# Nanobody recognition of a carboxypeptidase family protein

The target was a carboxypeptidase family protein from Actinomycetes.

Target sequence: MLGIVRRSALAGALAMSLAVATVGFAPPSAAATPPYGLLKLVFRCAHVGSVSVKVVGPGVAASARDDNGTHYFRGRPGAYRVKRLANGRIAPRSRLIQIPKFSTRTVNVCSLKWPGRP

Starting nanobody, numbered sequentially rather than by an antibody scheme: EVQLVESGGGLVQAGGSLRLSCAASGFTSSILYTDWYRQAPGKQRVVVASISSGGSTMYSNSVKGRFTISRDNAKNTVYLQMNSLKPEDTAVYYCAALTLDRGDRPYEYWGQGTQVTVSS

Here is the predicted structure of the unmutated complex.
Amino acid sequence: MLGIVRRSALAGALAMSLAVATVGFAPPSAAATPPYGLLKLVFRCAHVGSVSVKVVGPGVAASARDDNGTHYFRGRPGAYRVKRLANGRIAPRSRLIQIPKFSTRTVNVCSLKWPGRP
Amino acid sequence: EVQLVESGGGLVQAGGSLRLSCAASGFTSSILYTDWYRQAPGKQRVVVASISSGGSTMYSNSVKGRFTISRDNAKNTVYLQMNSLKPEDTAVYYCAALTLDRGDRPYEYWGQGTQVTVSS
């Protein structure tokens, strides 16, 4: 019995599984996937309104602006600088976040408590 | 059952156009990114275009200005409009959808590919 390969090798090791079994039909093909990580920005900003964030990291230079929602940025593993801009109601902050491969790291953009800051 | 089905490939003369479709079904989590990759004979599979759930797009330098990625959320389908096709665009084109598993880890599904052949 052959299974379906549902995930390409996202790890740098032998993480890829060849699953084989179909009812007379070929499964979706597997391919090597770069070992990306995700930055998850959560905007819960009702108390301060729309806030802008700039993100710079390996393979990422992007921005987001929102007052309520969630944004994802995909990039290579490594250090990401996440910069919250002032909007007259919330202070600007800058933070360095390590994002390992095959992982997600979350920033609560409008939180008054950013890790590593008083 | 999660499926991605590519369609729209074929044989076209240089300078021509094709529109590829990637129809998604069976996904229980949101698709965060949909990518088009291509693999030419004897070469590595490379990304040519991406679209995020928020609508942001990215293109490889080799296709910028000629290819356009777009999404129709009502049909759960991502398109690749390929204009001004060149023989070097000949490849199997694959779509891939990035989502999260229950542990908030990136998980990627792949279609089986559609052949595009551009004759000179």

Every structure and binding outcome here is a prediction drawn from a computed model of the interface, not a measurement.

## CDR3 beside the target's Thr33

The first mutant carried Glu108Phe, in the binder's CDR3, and its predicted effect on binding, judged against the starting design, was a large improvement. The glutamate had made a hydrogen bond to target Thr33, whereas the phenylalanine lay against Thr33, Pro34 and Tyr36 in the same target loop. The pose shifted, and the binder's framework gained contacts: its Tyr37 hydrogen-bonded to target Tyr36, and its Trp110 rested on target Pro34.

An aromatic ring suits a surface of proline and tyrosine, but the gain could also have come from removing a charge that is costly to bury. This mutant became the reference, the best design so far and the one on which further edits were made.

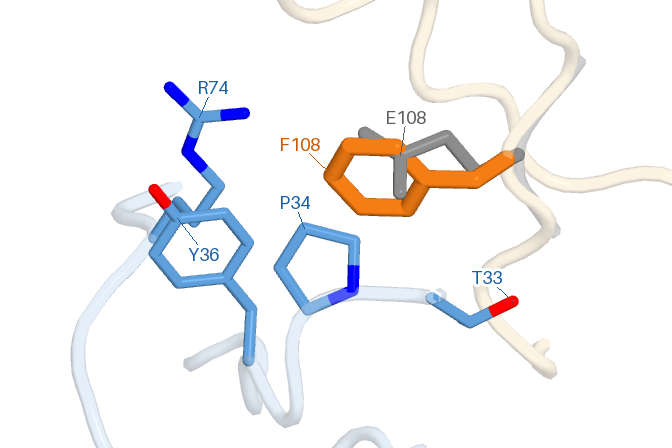
Glu108Phe beside target Thr33, Pro34, Tyr36 and Arg74, with the old binder laid onto the new pose, the old side chain in gray, the new one in orange and target residues in blue. Only one of the repeated predictions is pictured each time, with dashes for its possible hydrogen bonds; a bond that most other predictions lack is treated as absent in the text.

## The target's Tyr72–Arg74 strand and the adjoining loop

Predicted affinity for the target after Tyr33Leu, in CDR1, was greatly reduced. The binder's tyrosine had lain against target Arg74 and hydrogen-bonded to its backbone. The leucine touched target Tyr72 instead, and the nanobody adopted a different pose. Leucine has neither a hydroxyl nor a flat ring to set against an arginine, and either loss may have mattered.

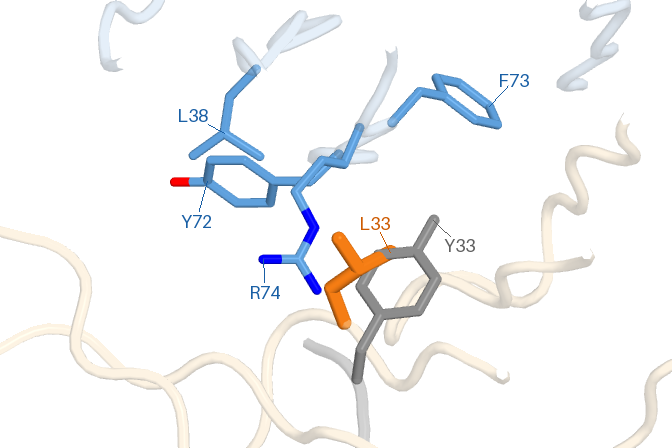
Tyr33Leu with target Leu38, Tyr72, Phe73 and Arg74.

Following Leu100Phe, in CDR3, the modelled complex showed severely impaired binding. In the reference, this leucine fitted against target Leu38 and Tyr72, but the mutant could not be placed on the target with confidence. Since both side chains are hydrophobic, the likely difficulty was the size and rigidity of the ring.

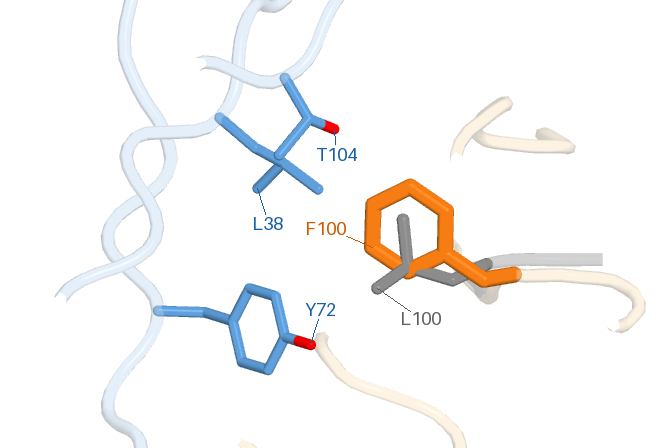
Leu100Phe laid onto the reference pose, near target Leu38, Tyr72 and Thr104.

The computed effect of Phe108Leu on binding, judged against the reference, was a reduction. Where the ring had spanned target Thr33, Pro34 and Tyr36, the leucine only grazed Thr33. The pose shifted, breaking the hydrogen bond from binder Tyr37 to target Tyr36 and parting binder Trp110 from target Pro34. Hydrophobic character alone was apparently not enough to preserve the arrangement.

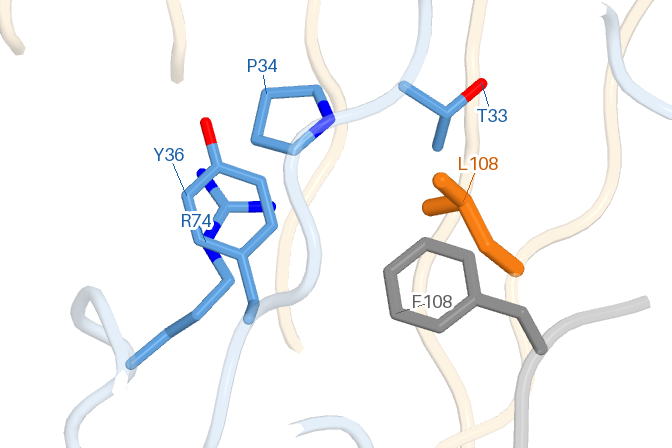
Phe108Leu with target Thr33, Pro34, Tyr36 and Arg74.

Expected affinity after Leu32Gln, in CDR1, was much lower. The leucine had rested on target Tyr72, and with glutamine no reliable pose emerged. A polar amide is plausibly a poor substitute for a hydrocarbon against an aromatic ring, because it gives up water without necessarily finding a new hydrogen-bond partner.

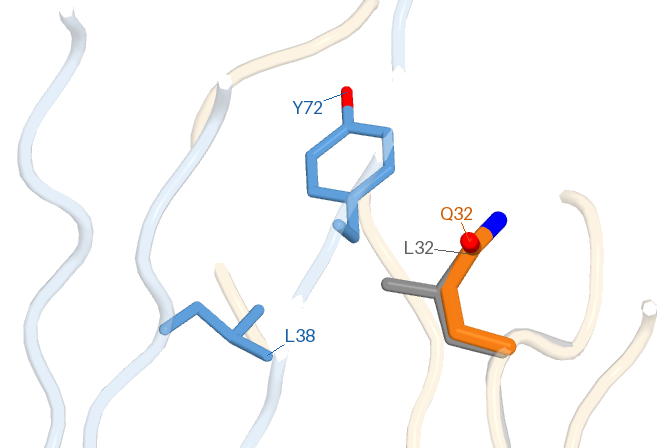
Leu32Gln laid onto the reference pose, beside target Leu38 and Tyr72.

Following Ser50Arg, in CDR2, the complex was predicted to be far weaker. The small serine had hydrogen-bonded to target Arg74, while the mutant had no dependable placement. The edit would have brought a long, positively charged side chain close to the target's own arginine, so crowding and repulsion were both reasonable explanations.

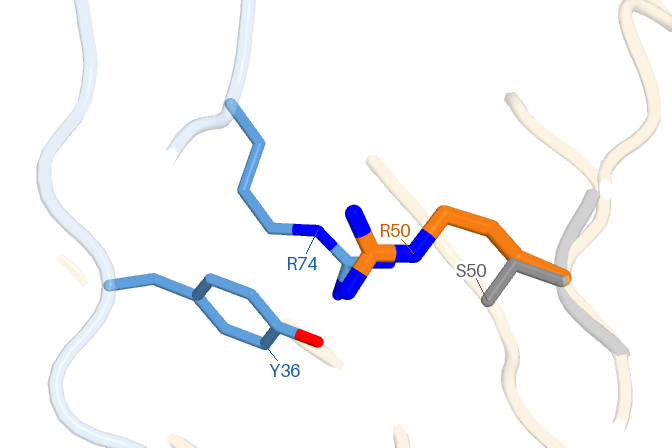
Ser50Arg overlaid on the reference pose, with target Tyr36 and Arg74.

## Around the target's Lys40, Tyr72 and Arg74

The predicted effect of Asp104Ser, in CDR3, was a reduction in binding relative to the reference. The aspartate had formed a salt bridge with target Lys40, along with a backbone hydrogen bond to target Thr104. In a shifted pose, the serine kept only a glancing contact with Thr104. The charge pair may therefore have helped to hold this part of CDR3 against the target.

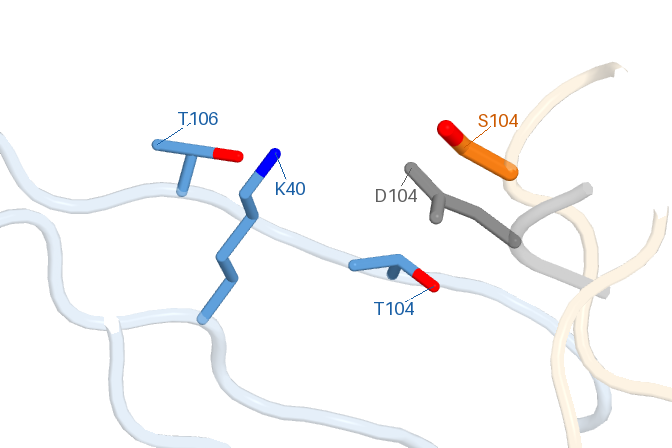
Asp104Ser with target Lys40, Thr104 and Thr106.

Modelled affinity after Leu32Asn fell sharply. Asparagine is close to leucine in size, yet exchanging it for the side chain that lay on target Tyr72 left the binder without a credible pose. Taken with the glutamine mutant, this suggested that the position needed a nonpolar surface, which neither length of amide could supply.

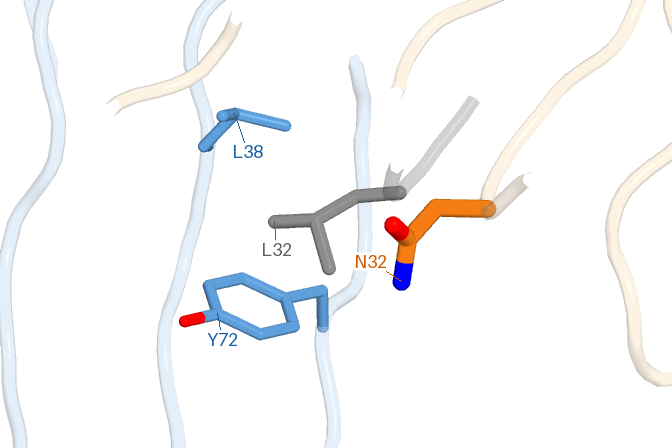
Leu32Asn with target Leu38 and Tyr72.

Following Tyr33Glu, the complex showed greatly impaired binding in the prediction. A glutamate might seem a natural partner for target Arg74, but no convincing pose replaced the one in which the tyrosine covered that residue and bonded to its backbone. With both leucine and glutamate faring badly, the position appeared to depend on tyrosine's particular shape and hydrogen bonding.

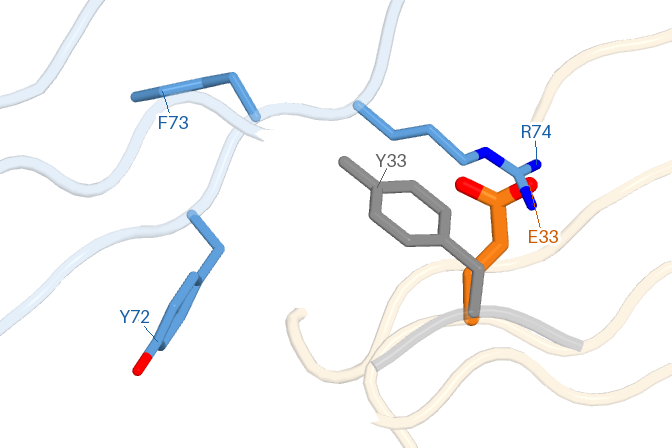
Tyr33Glu laid onto the reference pose, beside target Tyr72, Phe73 and Arg74.

The effect of Asp35Gly, in CDR1, on computed binding was a large reduction. The aspartate had formed a salt bridge with target Arg74, and without it the binder's position became uncertain. Loss of the charge pair was the simplest explanation, although glycine may also have loosened the local backbone.

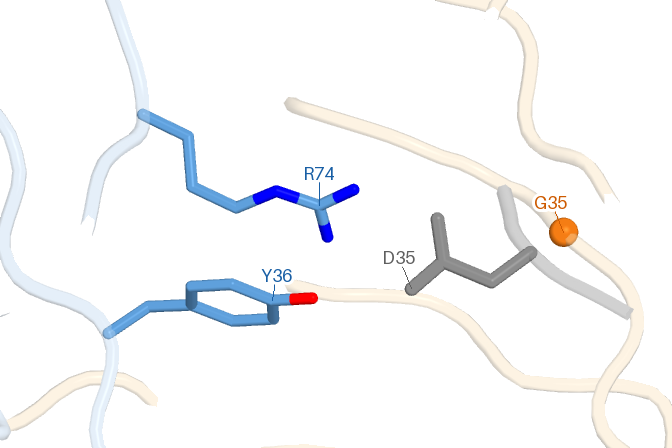
Asp35Gly overlaid on the reference pose, with target Tyr36 and Arg74.

## The target's Thr33 loop and the salt bridges

Predicted affinity after Phe108Ser was essentially unchanged, and the reference kept its phenylalanine. Of the target's Thr33, Pro34 and Tyr36, the serine lay against only Thr33. The pose shifted, separating binder Leu100 from target Leu38 and binder Trp110 from target Pro34.

The contacts did not explain why serine was tolerated when leucine was not. The result did caution against crediting the gain from Glu108Phe wholly to aromatic packing, since removal of the glutamate may have supplied much of it.

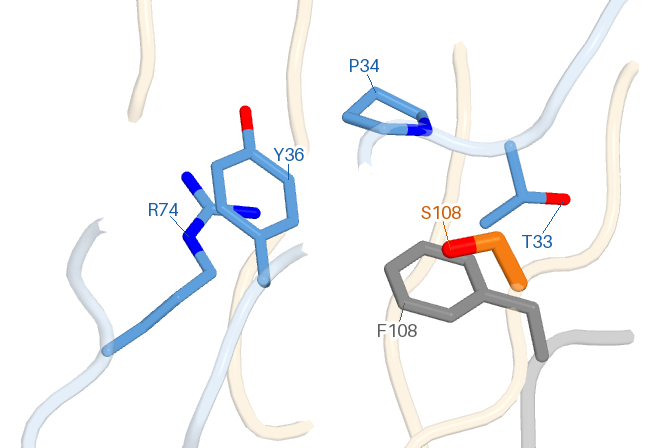
Phe108Ser with target Thr33, Pro34, Tyr36 and Arg74.

Following Asp104Trp, the modelled complex showed far poorer binding. The aspartate had engaged target Lys40 and Thr104, whereas the tryptophan mutant could not be positioned reliably. An indole cannot form the salt bridge to the lysine, and its bulk may have been an additional burden.

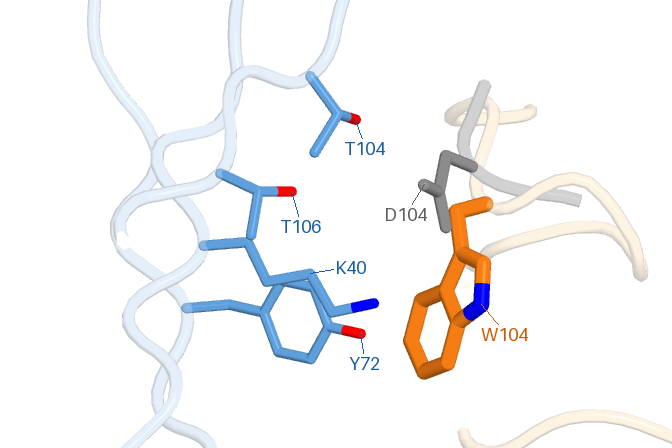
Asp104Trp laid onto the reference pose, among target Lys40, Tyr72, Thr104 and Thr106.

Judged against the reference, the expected effect of Asp104Tyr on binding was a reduction. The backbone hydrogen bond to target Thr104 survived, but the salt bridge with target Lys40 did not, and in the shifted pose binder Leu98 left target Leu38. Serine, tryptophan and tyrosine differ widely in size, so their shared lack of negative charge was the likeliest common cause of the losses.

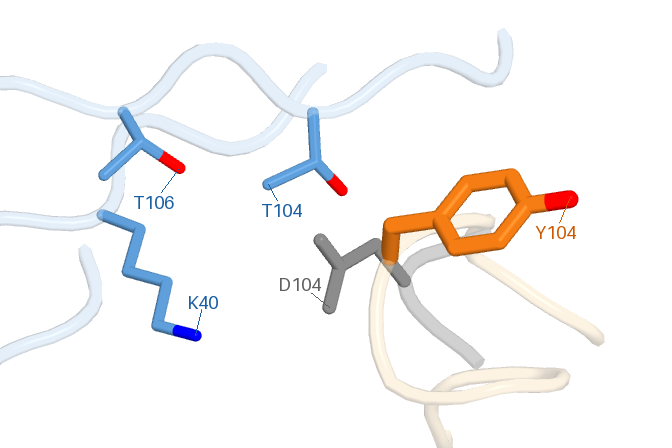
Asp104Tyr with target Lys40, Thr104 and Thr106.

Computed affinity after Asp35Arg was greatly reduced. The edit put a positive charge where the binder had offered a negative one to target Arg74, and no trustworthy pose resulted. Removing the side chain and reversing its charge had now both proved very costly, consistent with this salt bridge acting as an anchor.

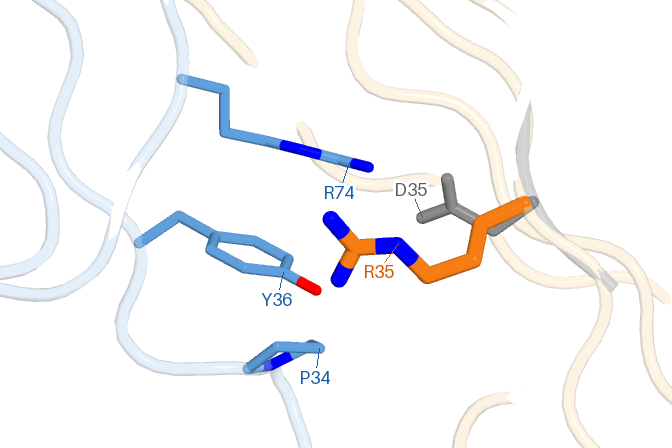
Asp35Arg overlaid on the reference pose, with target Pro34, Tyr36 and Arg74.

## The flanks of CDR3

Following Tyr109Asn, the complex showed impaired binding in the model. Neither the tyrosine in the reference nor the asparagine held a steady contact with the target. The pose nevertheless shifted, and binder Tyr37 and Trp110 lost their respective contacts with target Tyr36 and Pro34. The effect was presumably indirect, perhaps because the tyrosine had supported the shape of CDR3.

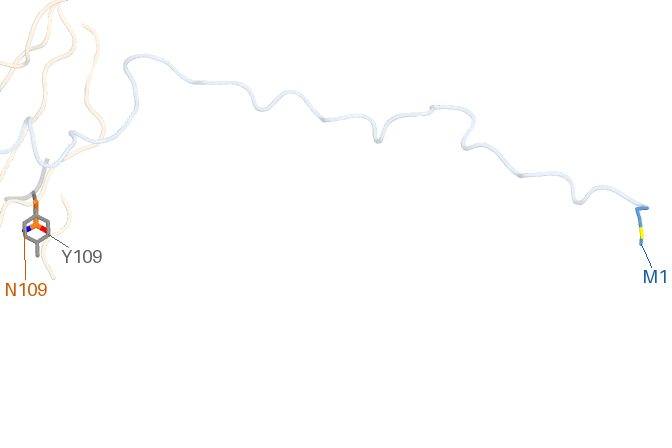
Tyr109Asn with target Met1.

The predicted effect of Leu98Val on binding was a large reduction. The leucine had reached target Leu38, while the valine mutant gave no well-defined complex. Valine is shorter and branches nearer the backbone, so it may have given up that packing without offering another interaction in return.

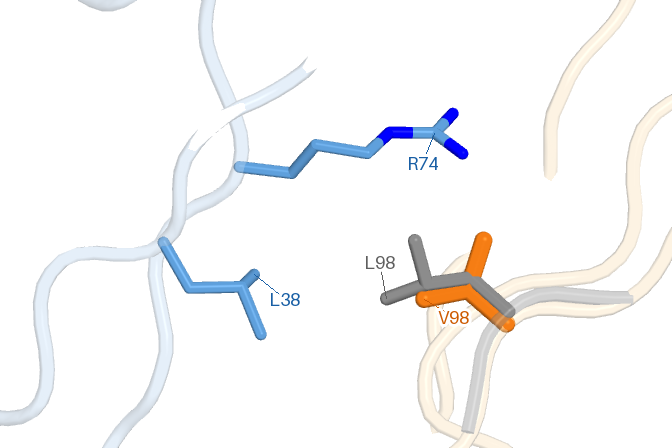
Leu98Val laid onto the reference pose, near target Leu38 and Arg74.

Modelled affinity after Tyr107Ile was improved. The tyrosine had touched target Arg7 in the starting design but had no consistent partner in the reference. The isoleucine lay against Arg7, and as the pose shifted, binder Leu98 gained contact with target Tyr36 while binder Leu100 lost contact with target Leu38. The benefit could have come from the local packing or from the wider resettling of CDR3. This mutant, carrying Glu108Phe and Tyr107Ile, became the reference.

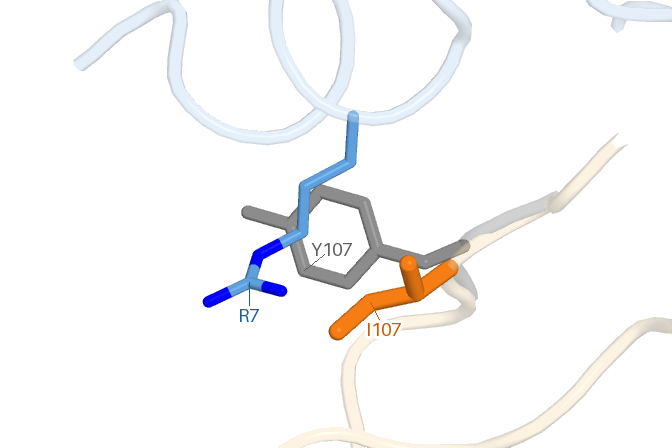
Tyr107Ile beside target Arg7, with the old binder laid onto the new pose.

Following Leu98Thr, the complex showed improved predicted binding over that new reference, and the edit was kept. The leucine had by then been lying against target Tyr36, Leu38 and Arg74. The threonine retained only Arg74 but added a hydrogen bond to it, while binder Ser50 lost its own bond to that arginine. Elsewhere, binder Leu32 reached target Leu38, and binder Asp104 settled against target Lys40 and hydrogen-bonded to target Tyr72.

Threonine and valine have nearly the same shape, so their opposite outcomes pointed to the hydroxyl as compensation for a shorter side chain. The comparison was imperfect, however, because only the threonine was tried alongside Ile107.

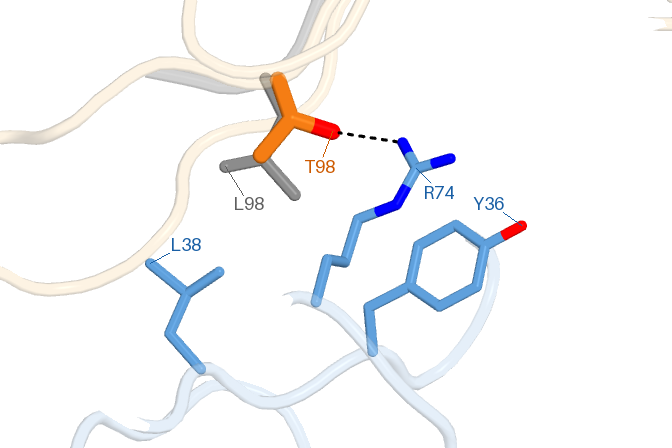
Leu98Thr with target Tyr36, Leu38 and Arg74.

## The interface as a whole

The best design of the series combined Leu98Thr, Tyr107Ile and Glu108Phe, and it was predicted to bind far better than the starting nanobody, with a confidently modelled interface.

Final sequence: EVQLVESGGGLVQAGGSLRLSCAASGFTSSILYTDWYRQAPGKQRVVVASISSGGSTMYSNSVKGRFTISRDNAKNTVYLQMNSLKPEDTAVYYCAATTLDRGDRPIFYWGQGTQVTVSS

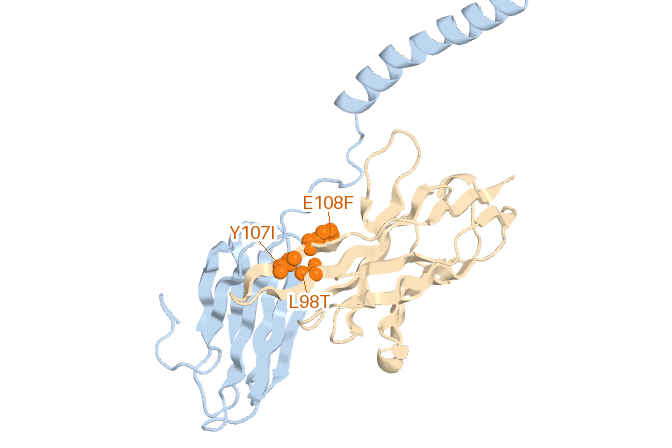
The whole final complex, with the target in pale blue, the binder in pale orange and the side chains from Leu98Thr, Tyr107Ile and Glu108Phe as orange spheres.

The predictions favored a binder that surrounded target Arg74 with complementary groups: a carboxylate at position 35, a tyrosine at 33 and a small hydroxyl-bearing side chain at 98. They also favored aspartate at binder position 104, paired with target Lys40, and leucines at 32 and 100 to cover the surface formed by target Leu38 and Tyr72. Binder Pro106 lay against target Leu38, Phe102 and Ser103, while the framework met target Tyr36 through Tyr37 and target Ala31 through Arg45 and Trp110, although none of these binder positions was varied.

At binder position 108, phenylalanine was preferred to glutamate or leucine, though serine did about as well. Isoleucine was preferred to tyrosine at 107, even though its contact with target Arg7 was not a steady feature of the final complex, and tyrosine was worth keeping at 109 despite having no regular partner.

The changes to avoid in the binder, on these predictions, were arginine at 35 or 50, loss of the negative charge at 35 or 104, leucine or glutamate in place of Tyr33, polar amides at 32, a phenyl ring at 100, and shortening position 98 without supplying a hydrogen-bonding group.